A minibinder for a betaproteobacterial DUF721 domain-containing protein

The binder covers a composite surface of the DUF721 domain-containing protein from Betaproteobacteria: a largely hydrophobic helical face bordered by charged residues, the adjacent strands, and segments near both ends of the chain. All structures described here, and every gain, loss or absence of change in binding, are estimates from computation rather than measurements.

Target sequence: MMCTLLPFTRVALGFPATTMPSPFRSPHVFSLEEAAGAAPTLAALQERIRQSDWCLQQIRPLMPAALRPHVVAGPLEDTDWCLLVRSTAASTKLRQLLPRFLERLTEQGAPIRTIRLKVQSPVR

Starting binder sequence: DNENEYYIRPFEIKDYYLLIIQNVELEDGEISVTVRMFLYDKNGKFLRMAVFELVMPHEPGEPFDPEEIFKPYEDEFLPEIERFLNQ

Predicted starting complex, target first:
């Protein structure tokens, strides 16, 4: 793999807030010129990821605390949202909660119609 | 409740975009670091995703630096990123 990968493994500086605001809102100094002046497709991709993470934060209180570490926000494409789940046991429990998740997301104004669960253990 | 750090690192690599997201969660006794890699083609179509995760002990009240957390594990991250991109 090319050396160009090294720069993107570096962690951004600063501490983000402990909660994710709706919409993208940051009290930190933020380079909106980069988002607005950069490639529009890249900015749209970043927005989808932020929206996915925001959606997870909305449904997080509906999960038993023991389940939360097993759920990772995945791709959001149009109205189809994917959640990655660490185990089949967690996936089975989460599947029972999907109708409540969708109801909550609709209440919060998110245009999610489908939540798909994909079981995948993180690589260490 | 939990302390979270959230970072997005967009990269343009040849024929696609790679976005790397780091989530650092501090829970009693543990630091959990989740690295998500999203791959898109140049038209913005999602291709694949992978996740890399570290969990390490953490004493309550001990400060930590997100950049310092990754440094000892960069040698673990780079091979995983390379494998991800070569799928």
């Amino acid at each position: 793999m090319m050396c160009t990968l090294l720069p993107f493994t570096r962690v951004a500086l600063g501490f983000p807030a402990t909660t994710m605001p709706s919409p993208f809102r940051s009290p930190h100094v933020f380079s909106l010129e980069e988002a607005a002046g950069a490639a529009p497709t890249l900015a749209a991709l970043q927005e989808r990821i932020r929206q996915s993470d925001w959606c997870l934060q909305q449904i997080r209180p509906l999960m038993p605390a023991a389940l939360r570490p097993h759920v990772v926000a995945g791709p959001l494409e149009d109205t189809d949202w994917c959640l990655l789940v660490r185990s089949t046991a967690a996936s089975t429990k989460l599947r029972q909660l999907l109708p409540r998740f969708l109801e909550r997301l609709t209440e919060q104004g998110a245009p999610i119609r489908t939540i798909r669960l994909k079981v995948q253990s993180p690589v260490r | 409740d939990n302390e979270n750090e959230y970072y997005i690192r967009p990269f343009e690599i040849k024929d696609y975009y790679l976005l790397i997201i780091q989530n650092v969660e501090l829970e009693d006794g543990e630091i959990s670091v989740t690295v998500r890699m999203f791959l898109y083609d140049k038209n913005g179509k999602f291709l694949r995703m992978a996740v890399f995760e570290l969990v390490m002990p953490h004493e309550p009240g001990e400060p930590f630096d997100p950049e310092e957390i990754f440094k000892p594990y960069e040698d673990e991250f780079l091979p995983e990123i390379e494998r991800f991109l070569n799928q």

The 87-residue binder has four strands and a helix. In the starting model, its Tyr17, Leu19, Ile21, Phe38 and Tyr40 together cover target Leu42, Leu45 and Ile49, and its Arg36 forms a salt bridge with target Asp53. Each trial mutates the parent, the best binder so far, which is replaced only by a variant that improves on it. Wherever a variant can be placed reliably, its position on the target shifts, so contacts can also change far from a mutation.

Carrying E3L/E12A/I13L/F52L (trial 1), the binder is predicted to bind more strongly than the starting design. On the fourth strand, Phe52 lies against target Arg124, whereas Leu52 only brushes target Leu5. The binder's first strand gives up marginal contacts with target Phe15 and Thr18 and gains one with target Ala38, while loop position 13 remains without a lasting partner. These contacts do not explain the gain, and no mutation can be credited alone. All four are carried forward.

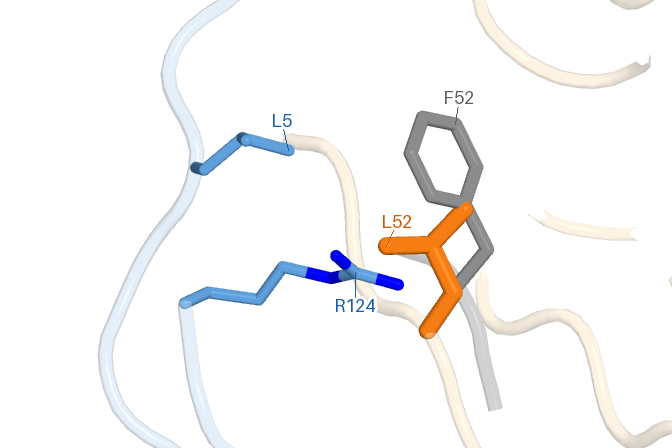
F52L near target Leu5 and Arg124, with the old binder superposed on the new pose; in the close-ups, old side chains are gray, new ones orange and target residues blue. Dashes in these pictures mark polar contacts in a single prediction; the text follows the consensus of the predictions, so the two can differ.

Where F38R is made (trial 2), predicted affinity falls sharply. Phe38, on the third strand, rests against target Ile49, Gly74 and Pro75. Arginine keeps Ile49 and hydrogen-bonds to the backbone of target Ala73 and Gly74, but binder Arg36 loses its own bond to Ala73, and binder Phe46 parts from target Glu77. A flat, nonpolar ring probably suits this patch better than a charged group that competes with its neighbor.

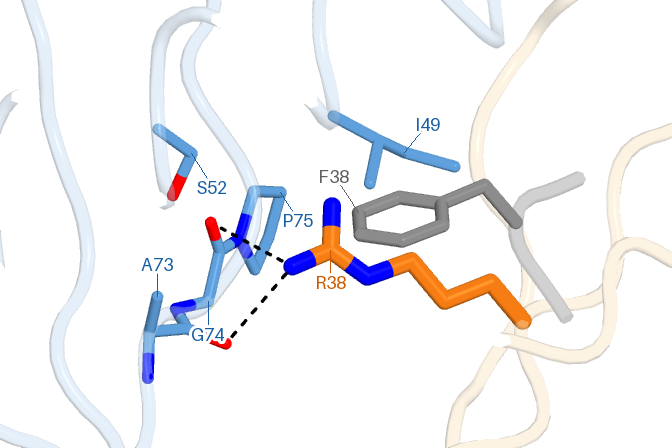
F38R with target Ile49, Ala73, Gly74 and Pro75.

Should L19F/G44N/E53A/Y73F be made (trial 3), recognition of the target is expected to deteriorate. On the second strand, Phe19 keeps the leucine's contacts with the target helix and adds Leu42. However, Asn44 lacks the loop glycine's backbone hydrogen bond to target Arg48, and Ala53 cannot form the glutamate's salt bridge to target Arg86. Binder position 73 makes no stable contact either way. The lost polar interactions may outweigh the extra packing.

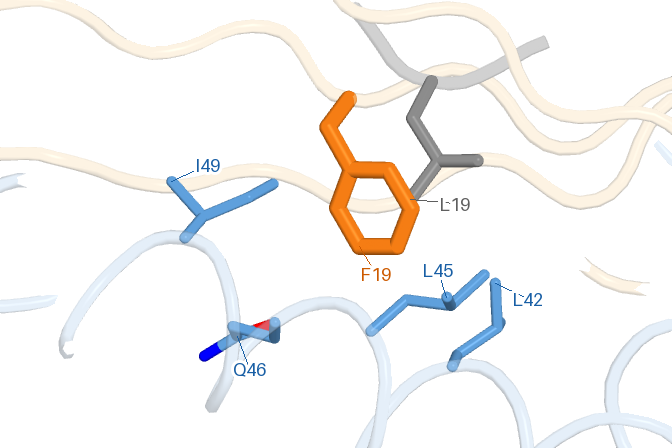
L19F with target Leu42, Leu45, Gln46 and Ile49.

The N4H/E30I/L54R/V55E variant (trial 4) seems, in the model, to bind about as strongly as the parent, which is retained. None of the four original residues has more than a glancing contact, and Arg54 and Glu55 merely graze the target's C-terminus. These positions appear peripheral.

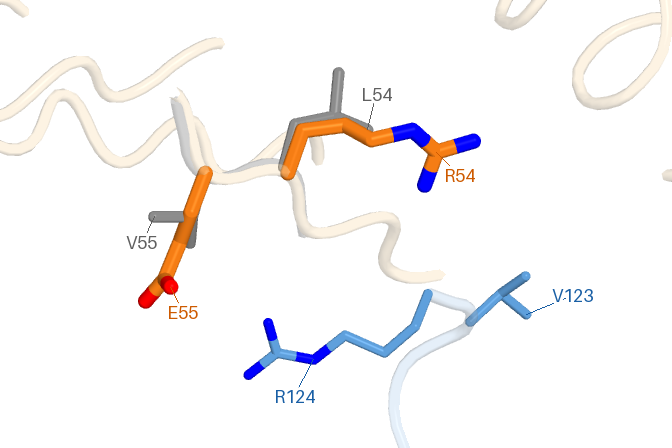
L54R/V55E near target Val123 and Arg124, with the old binder superposed on the new pose.

For predicted binding, Y6Q (trial 5) is beneficial. Tyr6, on the first strand, lies against target Asp53 and hydrogen-bonds to it. Glutamine preserves the hydrogen bond and settles against target Leu13. Its slimmer, flexible side chain plausibly reaches the carboxylate while letting this strand fit the target's N-terminal segment better. The variant becomes the parent.

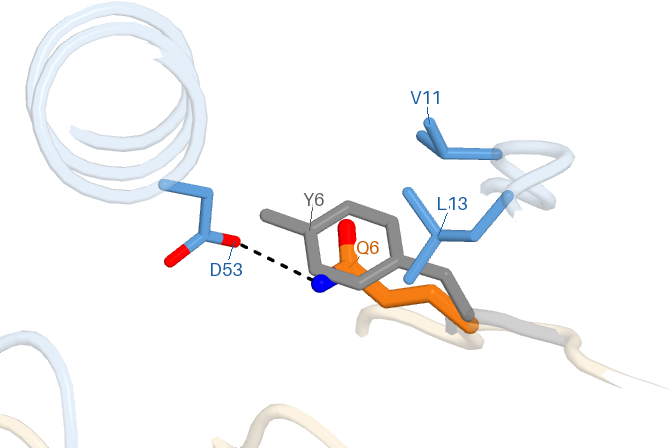
Y6Q with target Val11, Leu13 and Asp53, the old binder superposed on the new pose.

With N4Y (trial 6), the computed interaction roughly matches that of the parent. Asn4 has no lasting partner, and tyrosine only skims target Leu13. An aromatic ring seems to bury too little here to matter, and it is not kept.

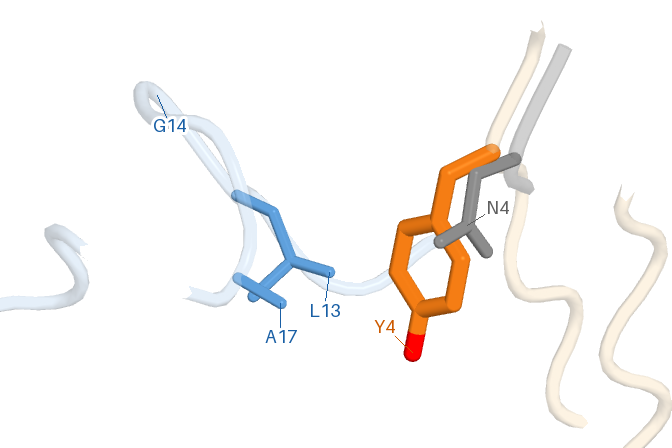
N4Y near target Leu13, Gly14 and Ala17.

Where L85N is made (trial 7), modelled affinity slips. Leu85, near the end of the binder's helix, sits against target Met1. Asparagine manages only a faint contact with target Met2, and binder Glu80 separates from target Val123. The shorter, polar side chain is probably a poor partner for methionine.

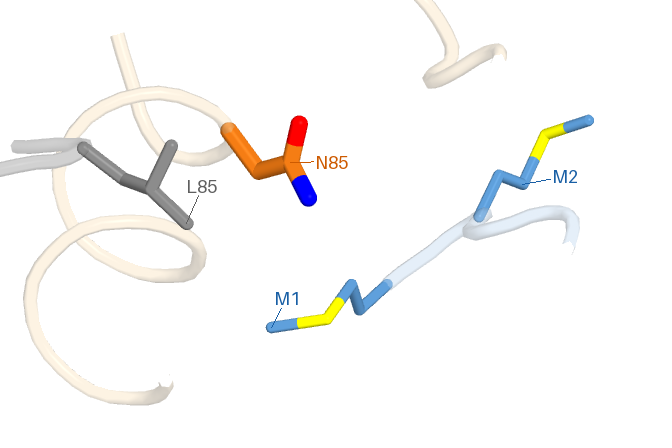
L85N near target Met1 and Met2, with the old binder superposed on the new pose.

With N4Y/A12P/E53M/L78K (trial 8), recognition is predicted to worsen. In the parent, Glu53 forms a salt bridge with target Arg86, contacts target Pro122 and pairs through its backbone with target Val123. Methionine retains only an uncharged contact with Arg86. The other three positions have marginal contacts at most. Losing the Glu53 interactions is a likely cause, although proline could also distort the first strand.

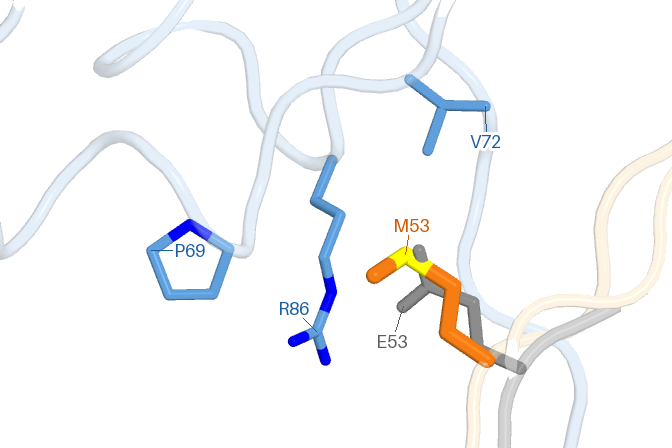
E53M near target Pro69, Val72 and Arg86, with the old binder superposed on the new pose.

The R36K/L52A/I81T/L85F variant (trial 9) is predicted to bind far less strongly than the parent. Lys36 keeps the contacts with target Val72 and Ala73 but misses the salt bridge to target Asp53, suggesting that positive charge alone cannot replace arginine's reach and geometry. Ala52 hardly reaches target Val123, which Leu52 contacts, and Phe85 loses target Met1. Binder position 81 has no steady partner. Any of these losses may contribute.

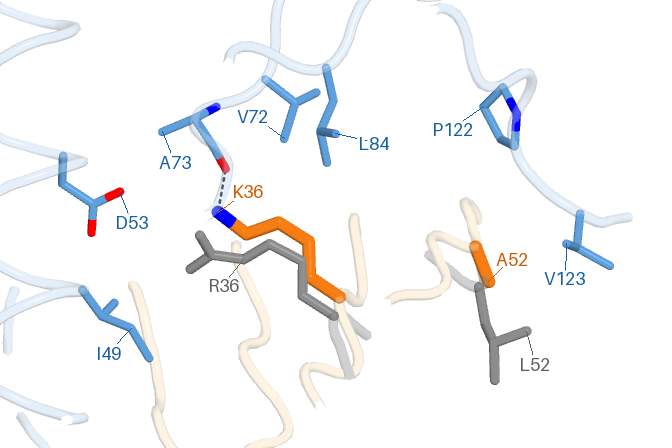
R36K/L52A with target Asp53, Val72, Ala73 and Val123.

In the calculations, N4Y/L13Y/E53D/L85F (trial 10) is harmful to binding. Tyr4 now pairs through its backbone with target Gly14 and meets target Pro16, while Tyr13 finds no partner. Asp53 of the binder preserves the salt bridge to target Arg86, but not the links to target Pro122 and Val123, and Phe85 again misses target Met1. Gains along the first strand apparently fail to offset these losses.

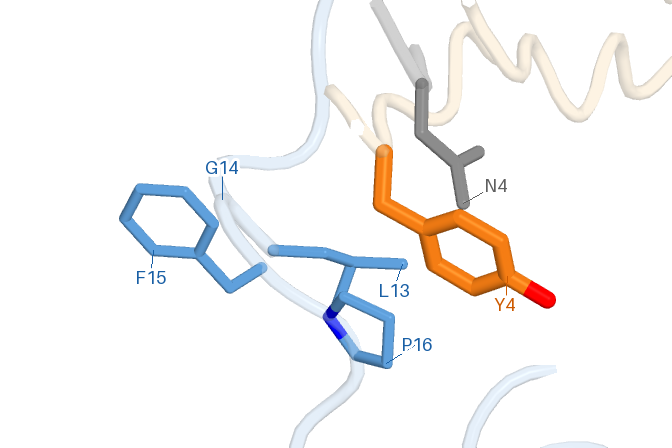
N4Y with target Leu13, Gly14, Phe15 and Pro16.

Carrying R36F/L78N/E80Y/L85I (trial 11), the binder is predicted to interact far more weakly than the parent. It cannot be placed reliably on the target, so its contacts are unknown. Phenylalanine cannot supply the salt bridge from Arg36 to target Asp53, a plausible cause, but the helix mutations also replace Glu80 and Leu85, which touch target Val123 and Met1.

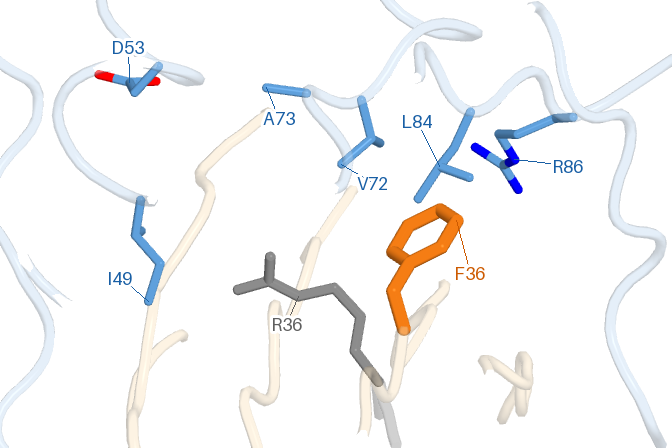
R36F near target Ile49, Asp53, Val72 and Ala73.

Where E5R/R9Q/Y40M/G44E is made (trial 12), computed affinity drops steeply. Arg5 only brushes target Leu13, while Gln9 and Met40 keep their predecessors' partners, target Phe8 and Leu45. Glu44 trades the glycine's backbone hydrogen bond to target Arg48 for a salt bridge. Meanwhile, binder Tyr17 loses target Leu42 and Leu45, and binder Leu19 loses target Gln46. The new charge pair seems not to compensate for poorer coverage of the helix.

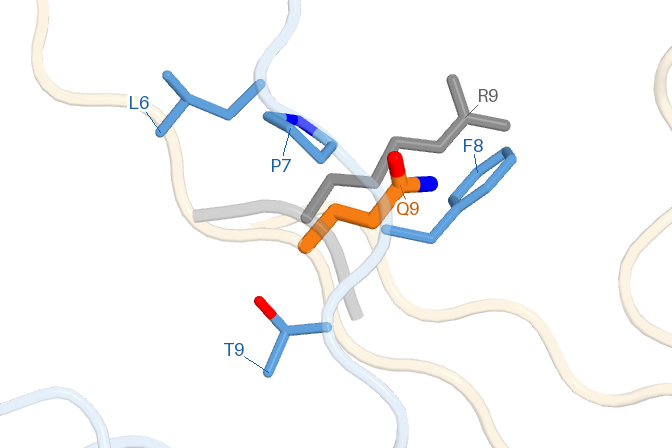
R9Q with target Leu6, Pro7, Phe8 and Thr9.

Should E5Y/Q6N/P10A/A50G be made (trial 13), predicted recognition declines. Tyr5 reaches target Gly14, and Ala10 keeps target Leu42 while gaining a backbone hydrogen bond to target Thr9, which proline cannot donate. The shorter Asn6, however, loses the hydrogen bond to target Asp53, and Gly50 gives up a slight contact with target Gln120. Binder Arg9 also approaches the like-charged target Arg10. The lost bond and this repulsion could both contribute.

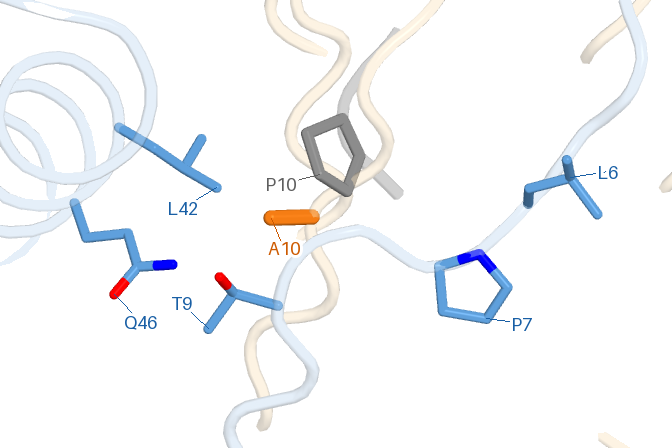
P10A with target Thr9, Leu42 and Gln46.

The L19T variant (trial 14) appears, by prediction, to bind less strongly than the parent. Leucine spans target Leu45, Gln46 and Ile49, whereas threonine reaches only Ile49. A short, partly polar side chain probably leaves this hydrophobic helical face underfilled.

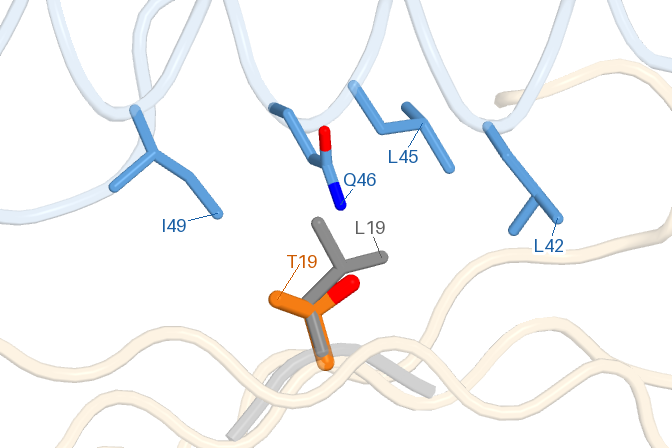
L19T with target Leu45, Gln46 and Ile49.

For modelled binding, Y40R (trial 15) is very harmful. Like the tyrosine on this third-strand site, arginine contacts target Leu45. It adds a salt bridge to target Glu77 but comes close to the positive target Arg48. Binder Gly44 and Phe46 lose their backbone hydrogen bonds to Arg48 and Glu77, and binder Phe38 leaves target Ile49. The added charge may unseat the neighboring binder loop.

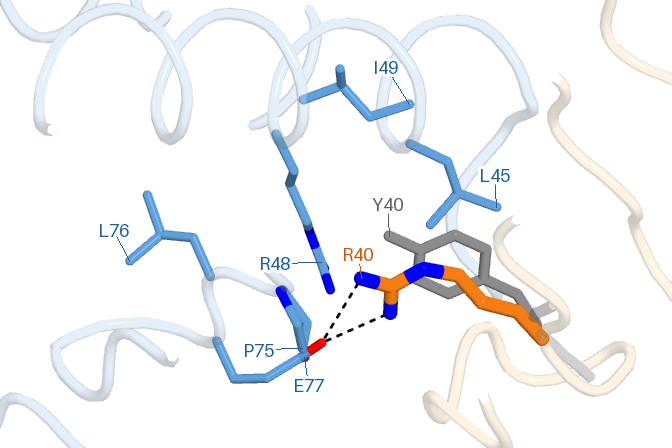
Y40R with target Leu45, Arg48 and Glu77.

With E5M/R9F/R36D/M49R (trial 16), the predicted interaction is much weaker than the parent's, and no dependable binding arrangement emerges. Judging from the parent, aspartate at binder position 36 would face the like-charged target Asp53, and Arg49 would bring charge to where methionine contacts target Gly74 and Leu84. Either could be disruptive, but neither is separated from the other or from the first-strand mutations.

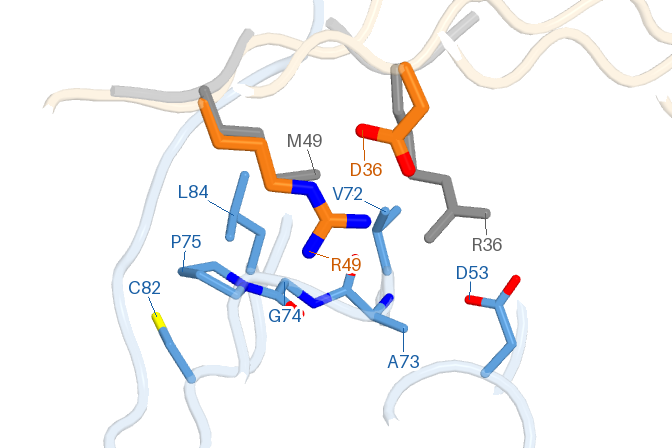
M49R/R36D near target Asp53, Gly74 and Leu84, with the variant superposed on the earlier design's pose.

Where Q6F/Y7G/K45R/M49W is made (trial 17), predicted affinity falls heavily. Phe6 loses target Leu13 and Asp53, Gly7 loses target Arg10, and Arg45 drops a faint contact with target Glu77. On the fourth strand, Trp49 keeps target Leu84 but gives up target Gly74 and the backbone hydrogen bond to target Gln120. The backbone bonds from binder Gly44 and Phe46 also disappear. Tryptophan may be too bulky, although the first-strand losses could matter as much.

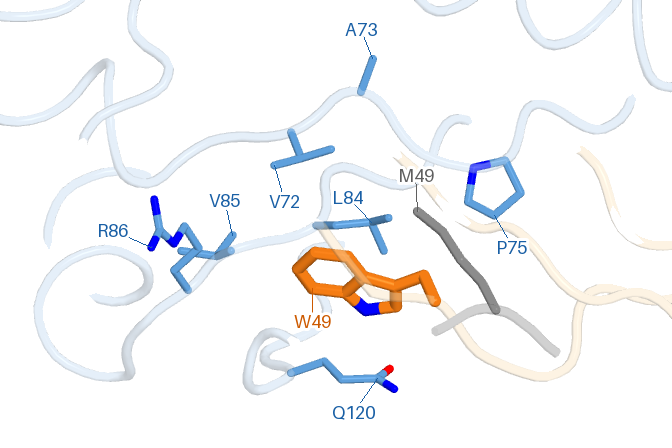
M49W with target Pro75, Leu84 and Gln120.

With P10W (trial 18), recognition is expected to suffer. Both proline and tryptophan contact target Leu42, so the contacts do not account for the decline. The much larger ring gains no new partner and may fit the first strand poorly.

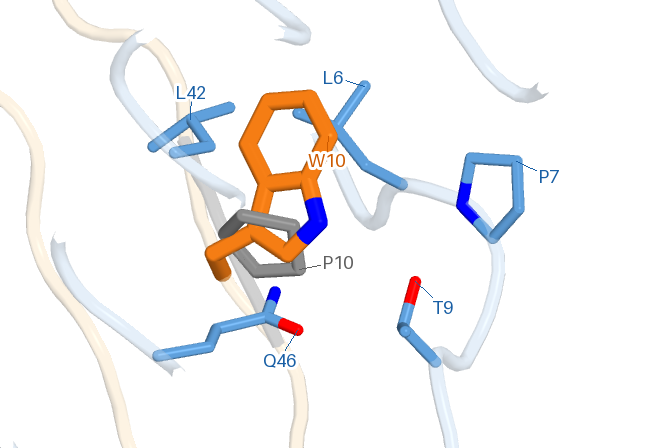
P10W with target Leu6, Leu42 and Gln46.

The E5S/R9L/Y40N/E82D variant (trial 19) is computed to bind less strongly than the parent. Leu9 gives up the arginine's contact with target Phe8 and only grazes target Pro7. Asn40 still meets target Leu45, but binder Phe46 no longer rests against target Glu77. Binder positions 5 and 82 have no stable contacts before or after. Looser packing at two sites may be responsible.

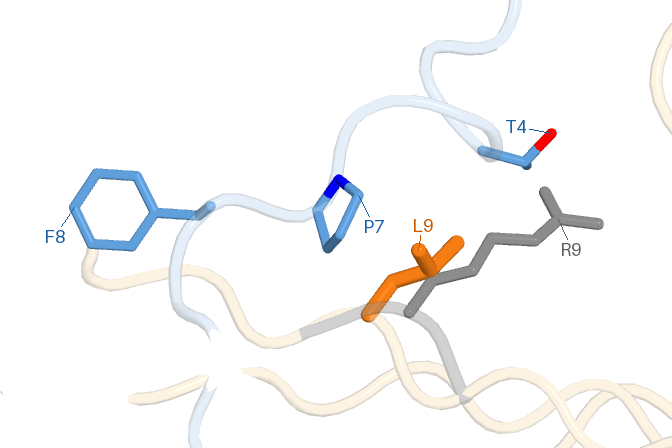
R9L near target Thr4, Pro7 and Phe8.

The best design overall is that of trial 5, which carries E3L/Y6Q/E12A/I13L/F52L. It is predicted to bind far better than the starting design, with a confidently modelled interface.

Final binder sequence: DNLNEQYIRPFALKDYYLLIIQNVELEDGEISVTVRMFLYDKNGKFLRMAVLELVMPHEPGEPFDPEEIFKPYEDEFLPEIERFLNQ

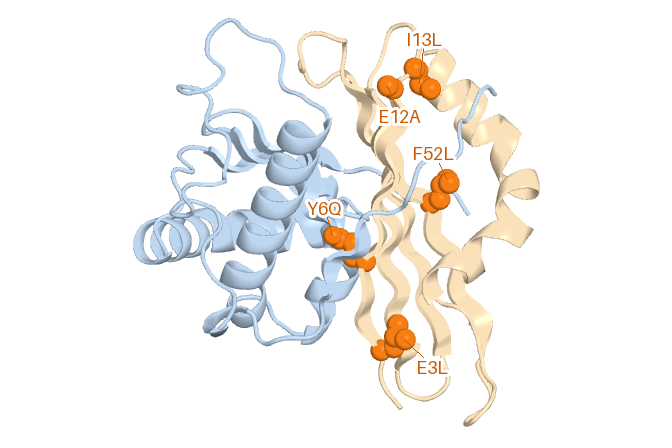
The final complex, with the target in pale blue, the binder in pale orange and side chains that differ from the start as orange spheres.

The predictions favor a binder that covers target Leu42, Leu45, Ile49 and Pro75 with nonpolar and aromatic side chains. Single mutations support leucine over threonine at binder position 19, and Phe38 and Tyr40 over arginine, even when arginine adds polar bonds. They also support proline over tryptophan at position 10, and leucine over asparagine at position 85, facing target Met1. Target Asp53 is best served, among the variants tried, by Gln6 together with Arg36.

The evidence for Arg36 comes only from combined mutations, as does that for Gly44, whose backbone bonds to target Arg48, for Met49 against target Leu84, and for Glu53, which links target Arg86 and Val123. Binder positions 4, 30, 54 and 55 appear tolerant. The models argue against placing charge on the hydrophobic patch, shortening side chains that span it, and accepting a new salt bridge at the expense of existing packing and backbone hydrogen bonds.